Scientist: The target is the response regulator rcp1 from Gammaproteobacteria.

Target sequence: MLNKDETILLIEDDRVDIMTVQRALQKNNISNPLLIARTGLEALDMLRGTNDVKKINPLPALTLLDLNLPKMSGFEFLQELRNDPELDSLRIIVLTSSNEPKDRAAAFEFEVDDYIVKPHSFDEFTRAIATILALWE

Starting binder sequence: MSREERVRAIMRRILARRGLRPRPGAEESLLRIFEQLAEESGGALDEASIERLFDEFMSDPTFREGFDELLQ

Predicted structure:
């Protein structure tokens, strides 16, 4: 269950997509802390407390991951995560523009909790966020 | 005139009236935002309704800050 104090981590580099997620959360009356990493490397530093980045503590109850990230791909991030015993249990929902079946299959090989293709419309996007949050019960 | 061209024209007018200028390369990102506002206003391209939603959008500091990254 996602408690009001639990952190959501969004790993996304596109400013419009970040704002879209923020707006969708607001529309769903979600006030949980939202932390944003714009690269997979930044996300790892936040999860580990490395490179002078303050560690997220407690760890995020939900991580939304875009596969299309600069520098480190979302798949490379997932590999790092699953190889780290302290992070292996993080709940990951992929939220990405890729509708390629191979990307979906690959993501589930890394044991992500769900794979959601970013909807084109804001109404659908807001409902997708609501669905993600309903699964936390 | 395509729907996208209509939304872009509305966007440009709303921004121009406020002296807001896109950063080089940012117009397409701004268009994506205005397409969302157009959808939220009921899908009929009523500039006054879109402008009202834009003003509400910009009144939230979080969204204003993110939007400002796309401006000169």
């Amino acid at each position: 269950m996602l408690n009001k104090d639990e952190t959501i981590l969004l790993i996304e580099d596109d400013r419009v997509d970040i704002m879209t997620v923020q707006r969708a959360l607001q529309k769903n009356n979600i006030s949980n802390p939202l932390l944003i990493a714009r690269t997979g490397l930044e996300a790892l530093d936040m999860l580990r407390g490395t490179n002078d980045v303050k560690k997220i503590n407690p760890l995020p109850a939900l991580t939304l991951l875009d596969l299309n990230l600069p520098k480190m791909s979302g798949f490379e991030f997932l590999q790092e995560l699953r190889n780290d015993p302290e992070l292996d249990s993080l709940r990951i929902i992929v939220l990405t523009s890729s509708n390629e079946p191979k990307d979906r299959a690959a993501a589930f090989e890394f044991e992500v909790d769900d794979y959601i293709v970013k909807p084109h419309s804001f109404d659908e996007f807001t409902r997708a966020i609501a669905t993600i949050l309903a699964l936390w019960e | 005139m395509s729907r996208e061209e209509r939304v872009r024209a509305i966007m440009r007018r709303i921004l121009a009236r406020r002296g807001l200028r896109p950063r080089p390369g940012a117009e397409e990102s701004l268009l994506r935002i205005f397409e969302q506002l157009a959808e939220e206003s009921g899908g009929a391209l009523d500039e006054a309704s879109i402008e009202r939603l834009f003003d509400e959008f910009m009144s939230d500091p979080t969204f204003r800050e993110g939007f400002d990254e796309l401006l000169q």

All structures and binding effects here are model predictions, so experiments might show something different.

The first step is S29V, in the binder's second helix, where the serine just grazes target V16. How does it compare with the starting design, our reference?

Colleague: It is strongly disfavored by the calculation, and no reliable binding pose emerges. Valine is larger and branches close to the backbone, so it may crowd this spot.

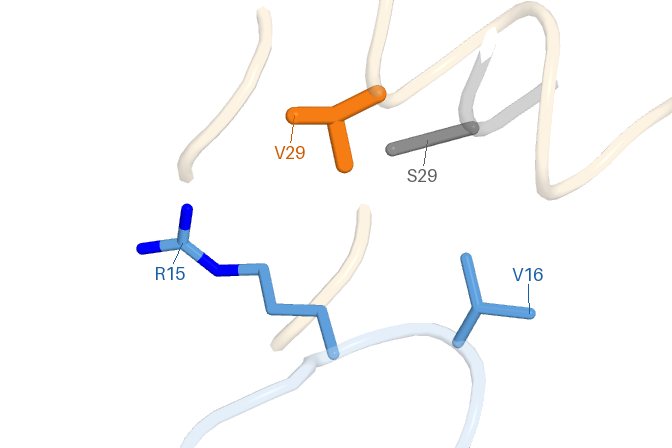
S29V is shown with target R15 and V16, with the old side chain gray, the new one orange and target residues blue. Each close-up shows one of several predicted models, with close polar atoms joined by dashes; the text goes by what most predictions agree on, which may be fewer bonds.

Scientist: Binder R32, on the same helix, forms salt bridges with target D14 and D17 and rests against V16. What does R32K do?

Colleague: The calculation heavily disfavors it and cannot place the binder with confidence. Lysine keeps the positive charge, but probably lacks the reach and the broad hydrogen-bonding group that let arginine engage both aspartates.

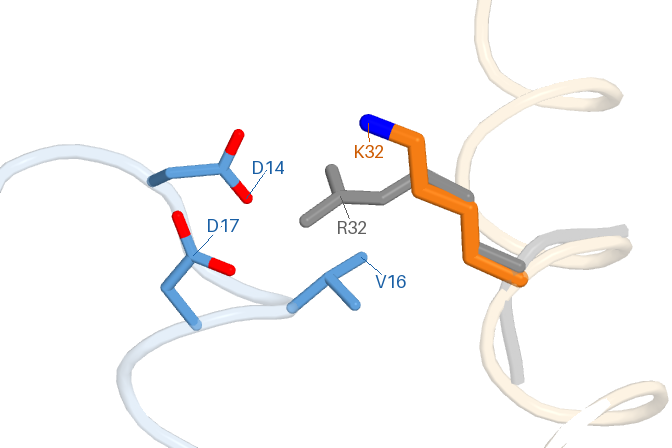
R32K is shown with target D14, V16 and D17.

Scientist: And R32I, which puts a hydrophobic side chain by those aspartates and the valine?

Colleague: That is strongly disfavored too. Isoleucine keeps the contact with target V16 but loses the salt bridges, suggesting that nonpolar contact alone is insufficient here.

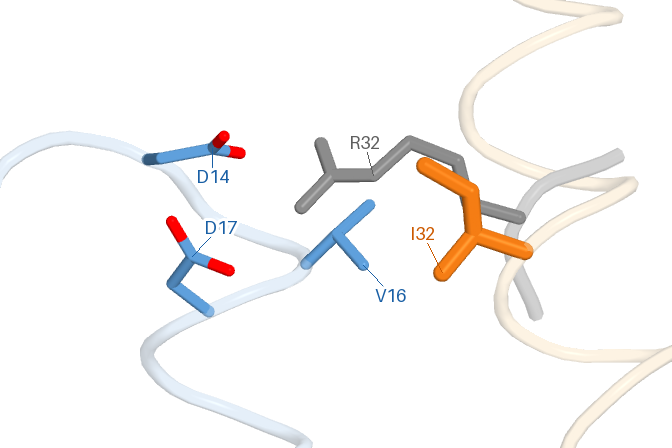
R32I appears beside target D14, V16 and D17.

Scientist: Binder I33 lies against target V16 and M19. How does I33H fare?

Colleague: It is disfavored by a wide margin, with no dependable pose. A polar ring is probably a poor partner for these hydrophobic side chains.

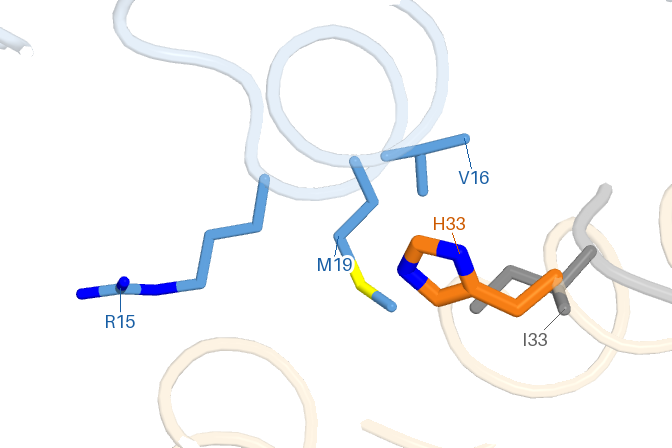
I33H is drawn with target R15, V16 and M19.

Scientist: What about S29M, at the binder serine that brushes target V16?

Colleague: The calculation strongly disfavors methionine and leaves the binder's placement uncertain. Since a flexible side chain fails as the branched one does, added bulk or loss of the hydroxyl may be responsible.

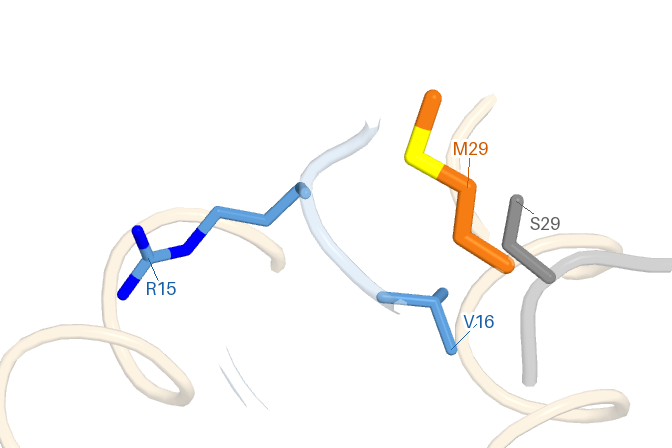
S29M is shown near target R15 and V16.

Scientist: S29A removes the hydroxyl from that light contact with target V16. What happens?

Colleague: It is disfavored, though less severely. Alanine still skims V16, while binder Q36 loses its contact with target F122. Size therefore seems to be only part of the explanation, and serine's hydroxyl may help in a way the contacts don't reveal.

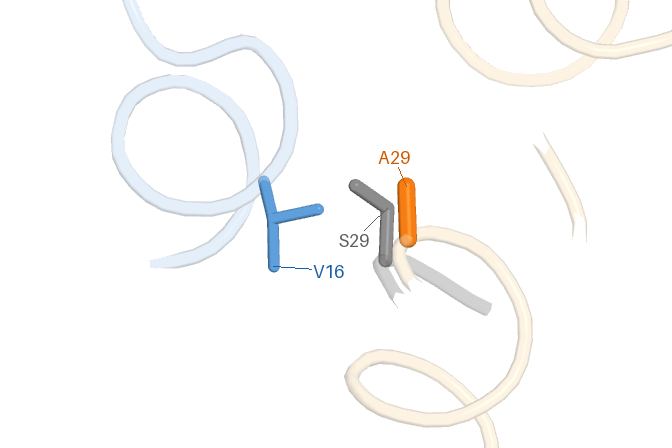
S29A appears with target V16.

Scientist: Binder D55, in the third helix, has no persistent contact with the target. What comes of D55E?

Colleague: This replacement is disfavored by the calculation. Glutamate makes no lasting contact either, so the interface offers no explanation.

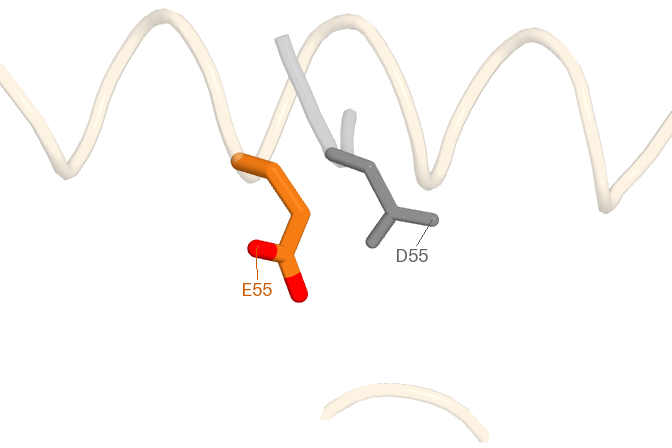
D55E is shown with no target residue close enough to draw.

Scientist: In the second helix, binder E40 forms salt bridges with target R23 and K27 and leans on F122. How about E40H?

Colleague: Histidine is strongly disfavored, and the complex has no trustworthy pose. Being mostly neutral, it presumably cannot replace glutamate's attraction to those positive residues.

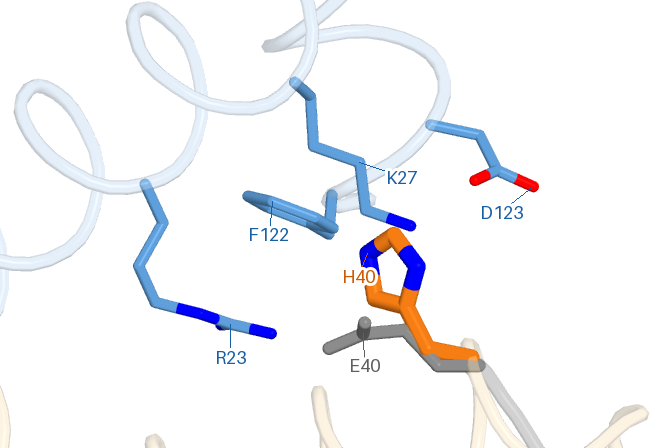
E40H is laid onto the earlier design's pose, with target R23, K27, F122 and D123.

Scientist: Binder E39 touches target S121 and F122 and hydrogen-bonds to the backbone of F122 and D123, while sitting near D123's negative charge. What does reversing its charge with E39K do?

Colleague: The calculation is about indifferent, so the reference stays. The pose shifts, with lysine against target H120 and S121. Binder I33 and L37 now meet target F122, and binder E40 trades its contacts with target R23 and F122 for a hydrogen bond to the D123 backbone. Binder Q36 loses its bond to target T20. The gains and losses may roughly cancel.

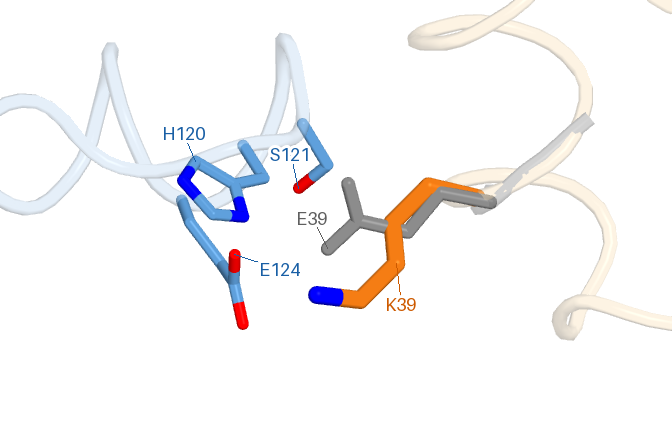
E39K is shown with target H120, S121 and E124, with the old binder laid onto the new pose.

Scientist: Next is E40L, at the glutamate that contacts target R23, K27 and F122. What is the result?

Colleague: It is heavily disfavored, without a convincing pose. Leucine could in principle suit the phenylalanine, but it offers no charge to the arginine or lysine, which may be the greater need.

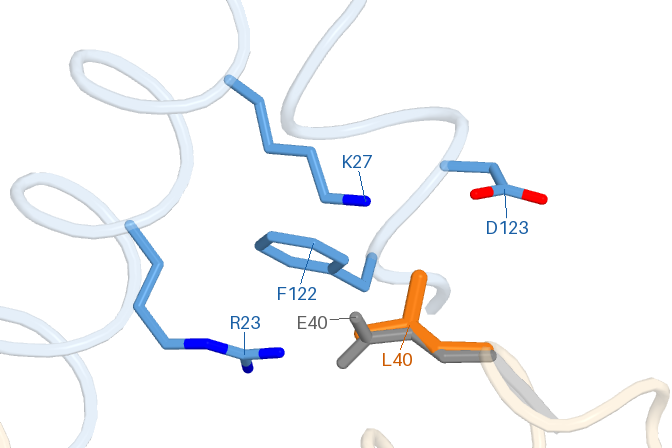
E40L is overlaid on the earlier design's pose, with target R23, K27, F122 and D123.

Scientist: E40W puts a large aromatic ring in place of that same salt-bridging glutamate. How does it do?

Colleague: The calculation strongly disfavors it. Tryptophan lies against target M19, T20, R23 and F122 in a shifted pose, and binder Q36, L37 and L53 gain contacts with target V16, M19 and R23, respectively. However, binder R32, I33 and Q36 lose their respective links to target D17, V16 and T20. The new packing apparently cannot repay the lost polar interactions, including glutamate's own.

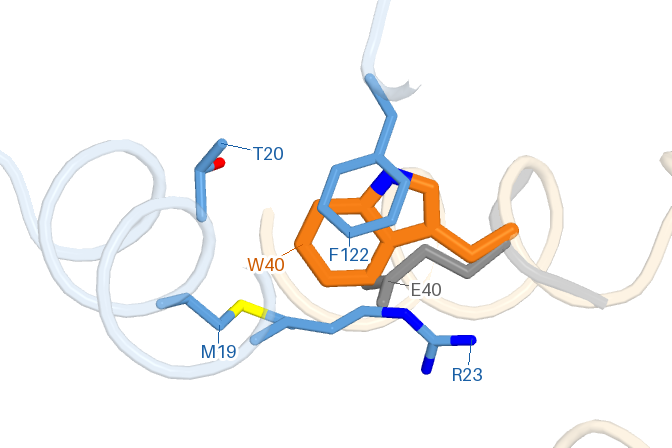
E40W is shown with target M19, T20, R23 and F122, with the old binder laid onto the new pose.

Scientist: Binder F57, in the third helix, sits against target M19 and R23. What about F57M?

Colleague: This step is favored by the calculation and becomes the reference. Methionine keeps the contact with target M19, though not R23. Its flexible chain may fit more comfortably than a rigid ring, but the contacts alone don't explain the gain.

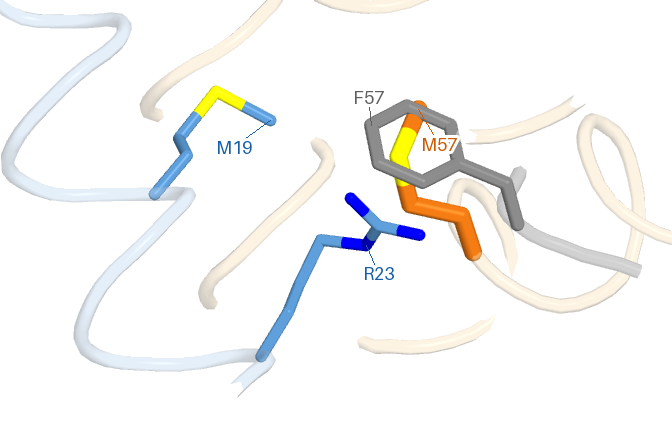
F57M is drawn with target M19 and R23.

Scientist: With M57 in place, binder Q36 hydrogen-bonds to target T20 and R23 and nestles against T20 and F122. How does Q36V compare?

Colleague: It is sharply disfavored. Valine retains only the F122 contact, and a salt bridge appears between binder E56 and target R23. That evidently does not compensate, which suggests that glutamine's reach and hydrogen bonds matter.

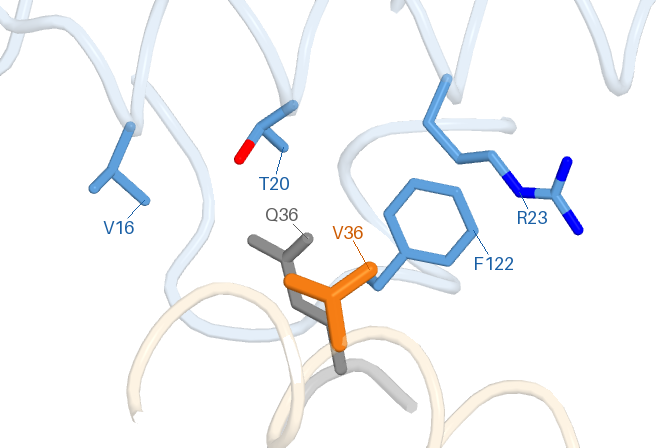
Q36V appears with target V16, T20, R23 and F122.

Scientist: Binder G66, in the fourth helix, has only faint contact with target R15 and M19. What does G66W do?

Colleague: The calculation disfavors it by a large margin and finds no reliable arrangement. Glycine may allow a close approach of this helix that tryptophan would obstruct.

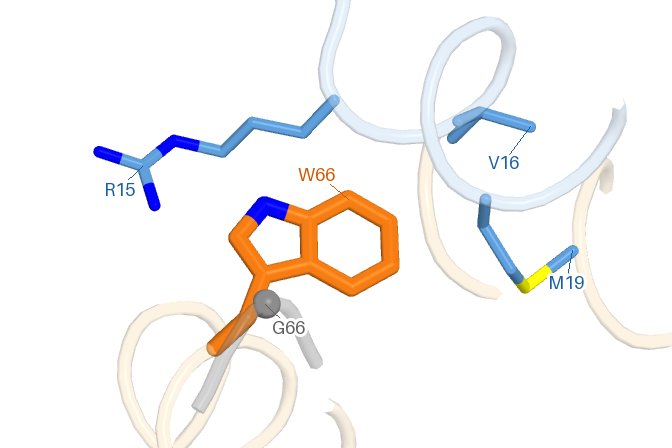
G66W is shown with target R15, V16 and M19.

Scientist: E40W comes up again, now alongside M57. In this reference, the glutamate pairs with target R23 and touches F122. What is the outcome?

Colleague: It is again strongly disfavored. Tryptophan meets target M19, T20, R23 and F122, and the pose shifts with the same gains and losses elsewhere. The replacement at binder position 57 seems to do nothing to relieve that disruption.

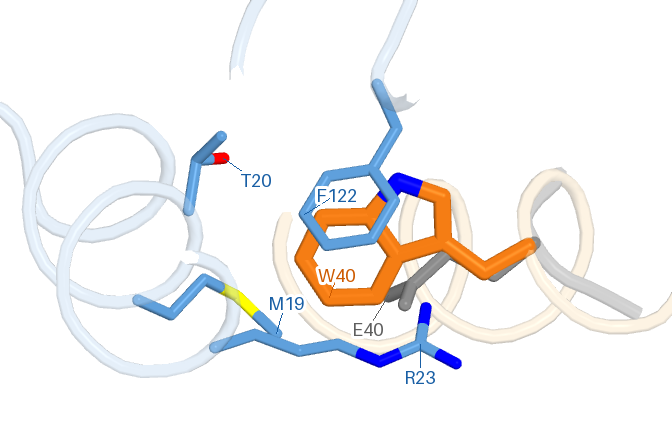
E40W appears with target M19, T20, R23 and F122, with the old binder overlaid on the new pose.

Scientist: Binder L37, in the second helix, only just reaches target R23. How does L37Y fare?

Colleague: Tyrosine is strongly favored by the calculation and joins M57 in the reference. It settles against target R23, while binder T62 gains contact with target Q22. An aromatic ring offers a broad surface that suits arginine's long chain and flat charged group, which plausibly explains the improvement.

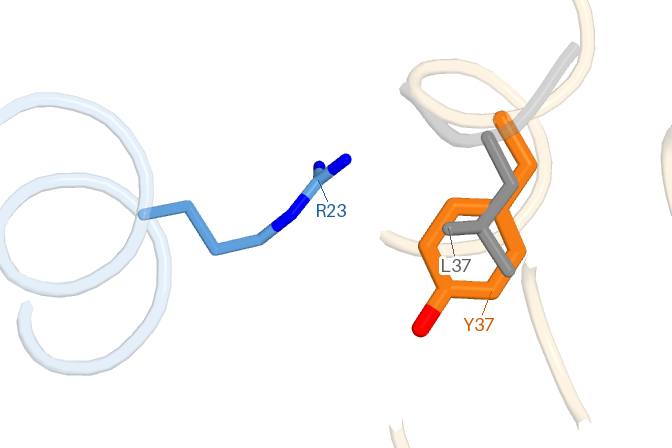
L37Y is shown beside target R23.

Scientist: Binder E39 still touches target S121 and F122 and hydrogen-bonds to the backbone of F122 and D123. What happens with E39L?

Colleague: The calculation disfavors it. Leucine merely brushes S121, binder Q36 loses contact with target F122, and binder E40 loses the salt bridge it makes with target K27 in this reference. Glutamate's bonds to the backbone probably steady this end of the helix. Leucine gives them up without the compensating contacts seen with lysine.

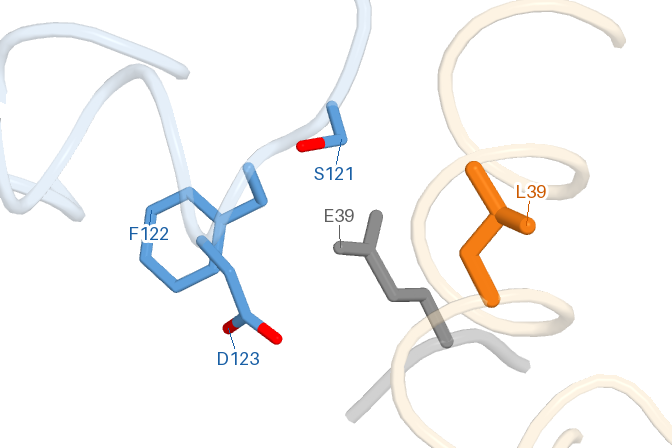
E39L is drawn with target S121, F122 and D123.

Scientist: I33L changes the branching of the binder side chain that rests on target V16 and M19. How does that compare?

Colleague: It is favored, and it is carried forward. Leucine itself makes only light contact with target V16, M19 and R23. Compared with the preceding reference, though, binder M57 gains contact with target M19, and binder E65 forms a salt bridge with target R15. The benefit may be indirect: leucine stays hydrophobic, suits a helix and may let other residues settle better.

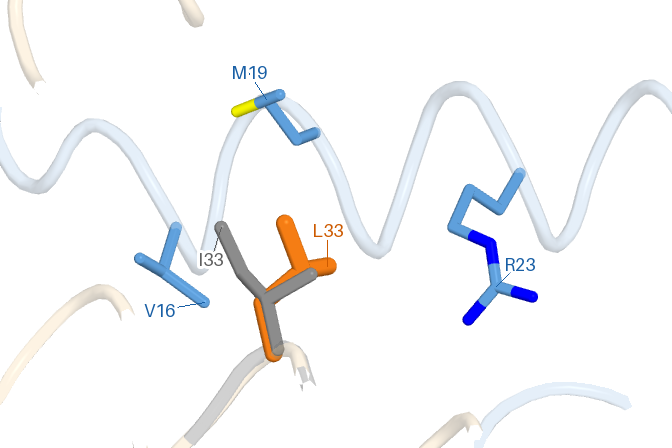
I33L appears with target V16, M19 and R23.

Scientist: Which design is best overall?

Colleague: The one combining F57M, L37Y and I33L. The calculation strongly favors it over the start, and its interface is predicted with confidence.

Final binder sequence: MSREERVRAIMRRILARRGLRPRPGAEESLLRLFEQYAEESGGALDEASIERLFDEMMSDPTFREGFDELLQ

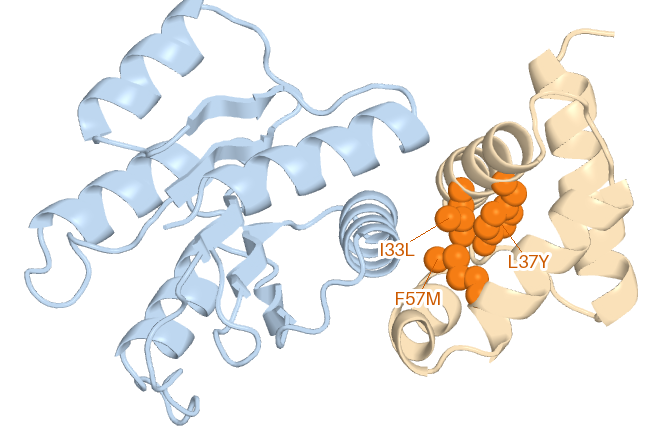
The whole final complex is shown with the target pale blue, the binder pale orange and side chains that differ from the start as orange spheres.

Scientist: So what does this target want from a binder?

Colleague: The predictions favor a second helix with well-matched polar side chains. That means arginine at binder position 32 for target D14 and D17, glutamine at 36 for target T20 and R23, and glutamate at 40 for target R23 and K27. Glutamate at binder position 39 engages the target backbone at F122 and D123, although lysine does about as well in a shifted pose.

Around target V16, M19 and R23, they favor well-fitted packing, with leucine at binder position 33, tyrosine at 37 and methionine at 57. The fourth helix completes the modelled interface: binder F63 and F67 cover target M19, binder E65 and E69 pair with target R15, and E69 also reaches target R38. No replacement tests those residues.

The predictions argue for keeping binder S29, and even D55, despite their slight or absent contacts. They disfavor histidine at binder position 33, great bulk at 66, and trading the second helix's salt bridges and hydrogen bonds for hydrophobic contact, even when the new side chain touches more of the target.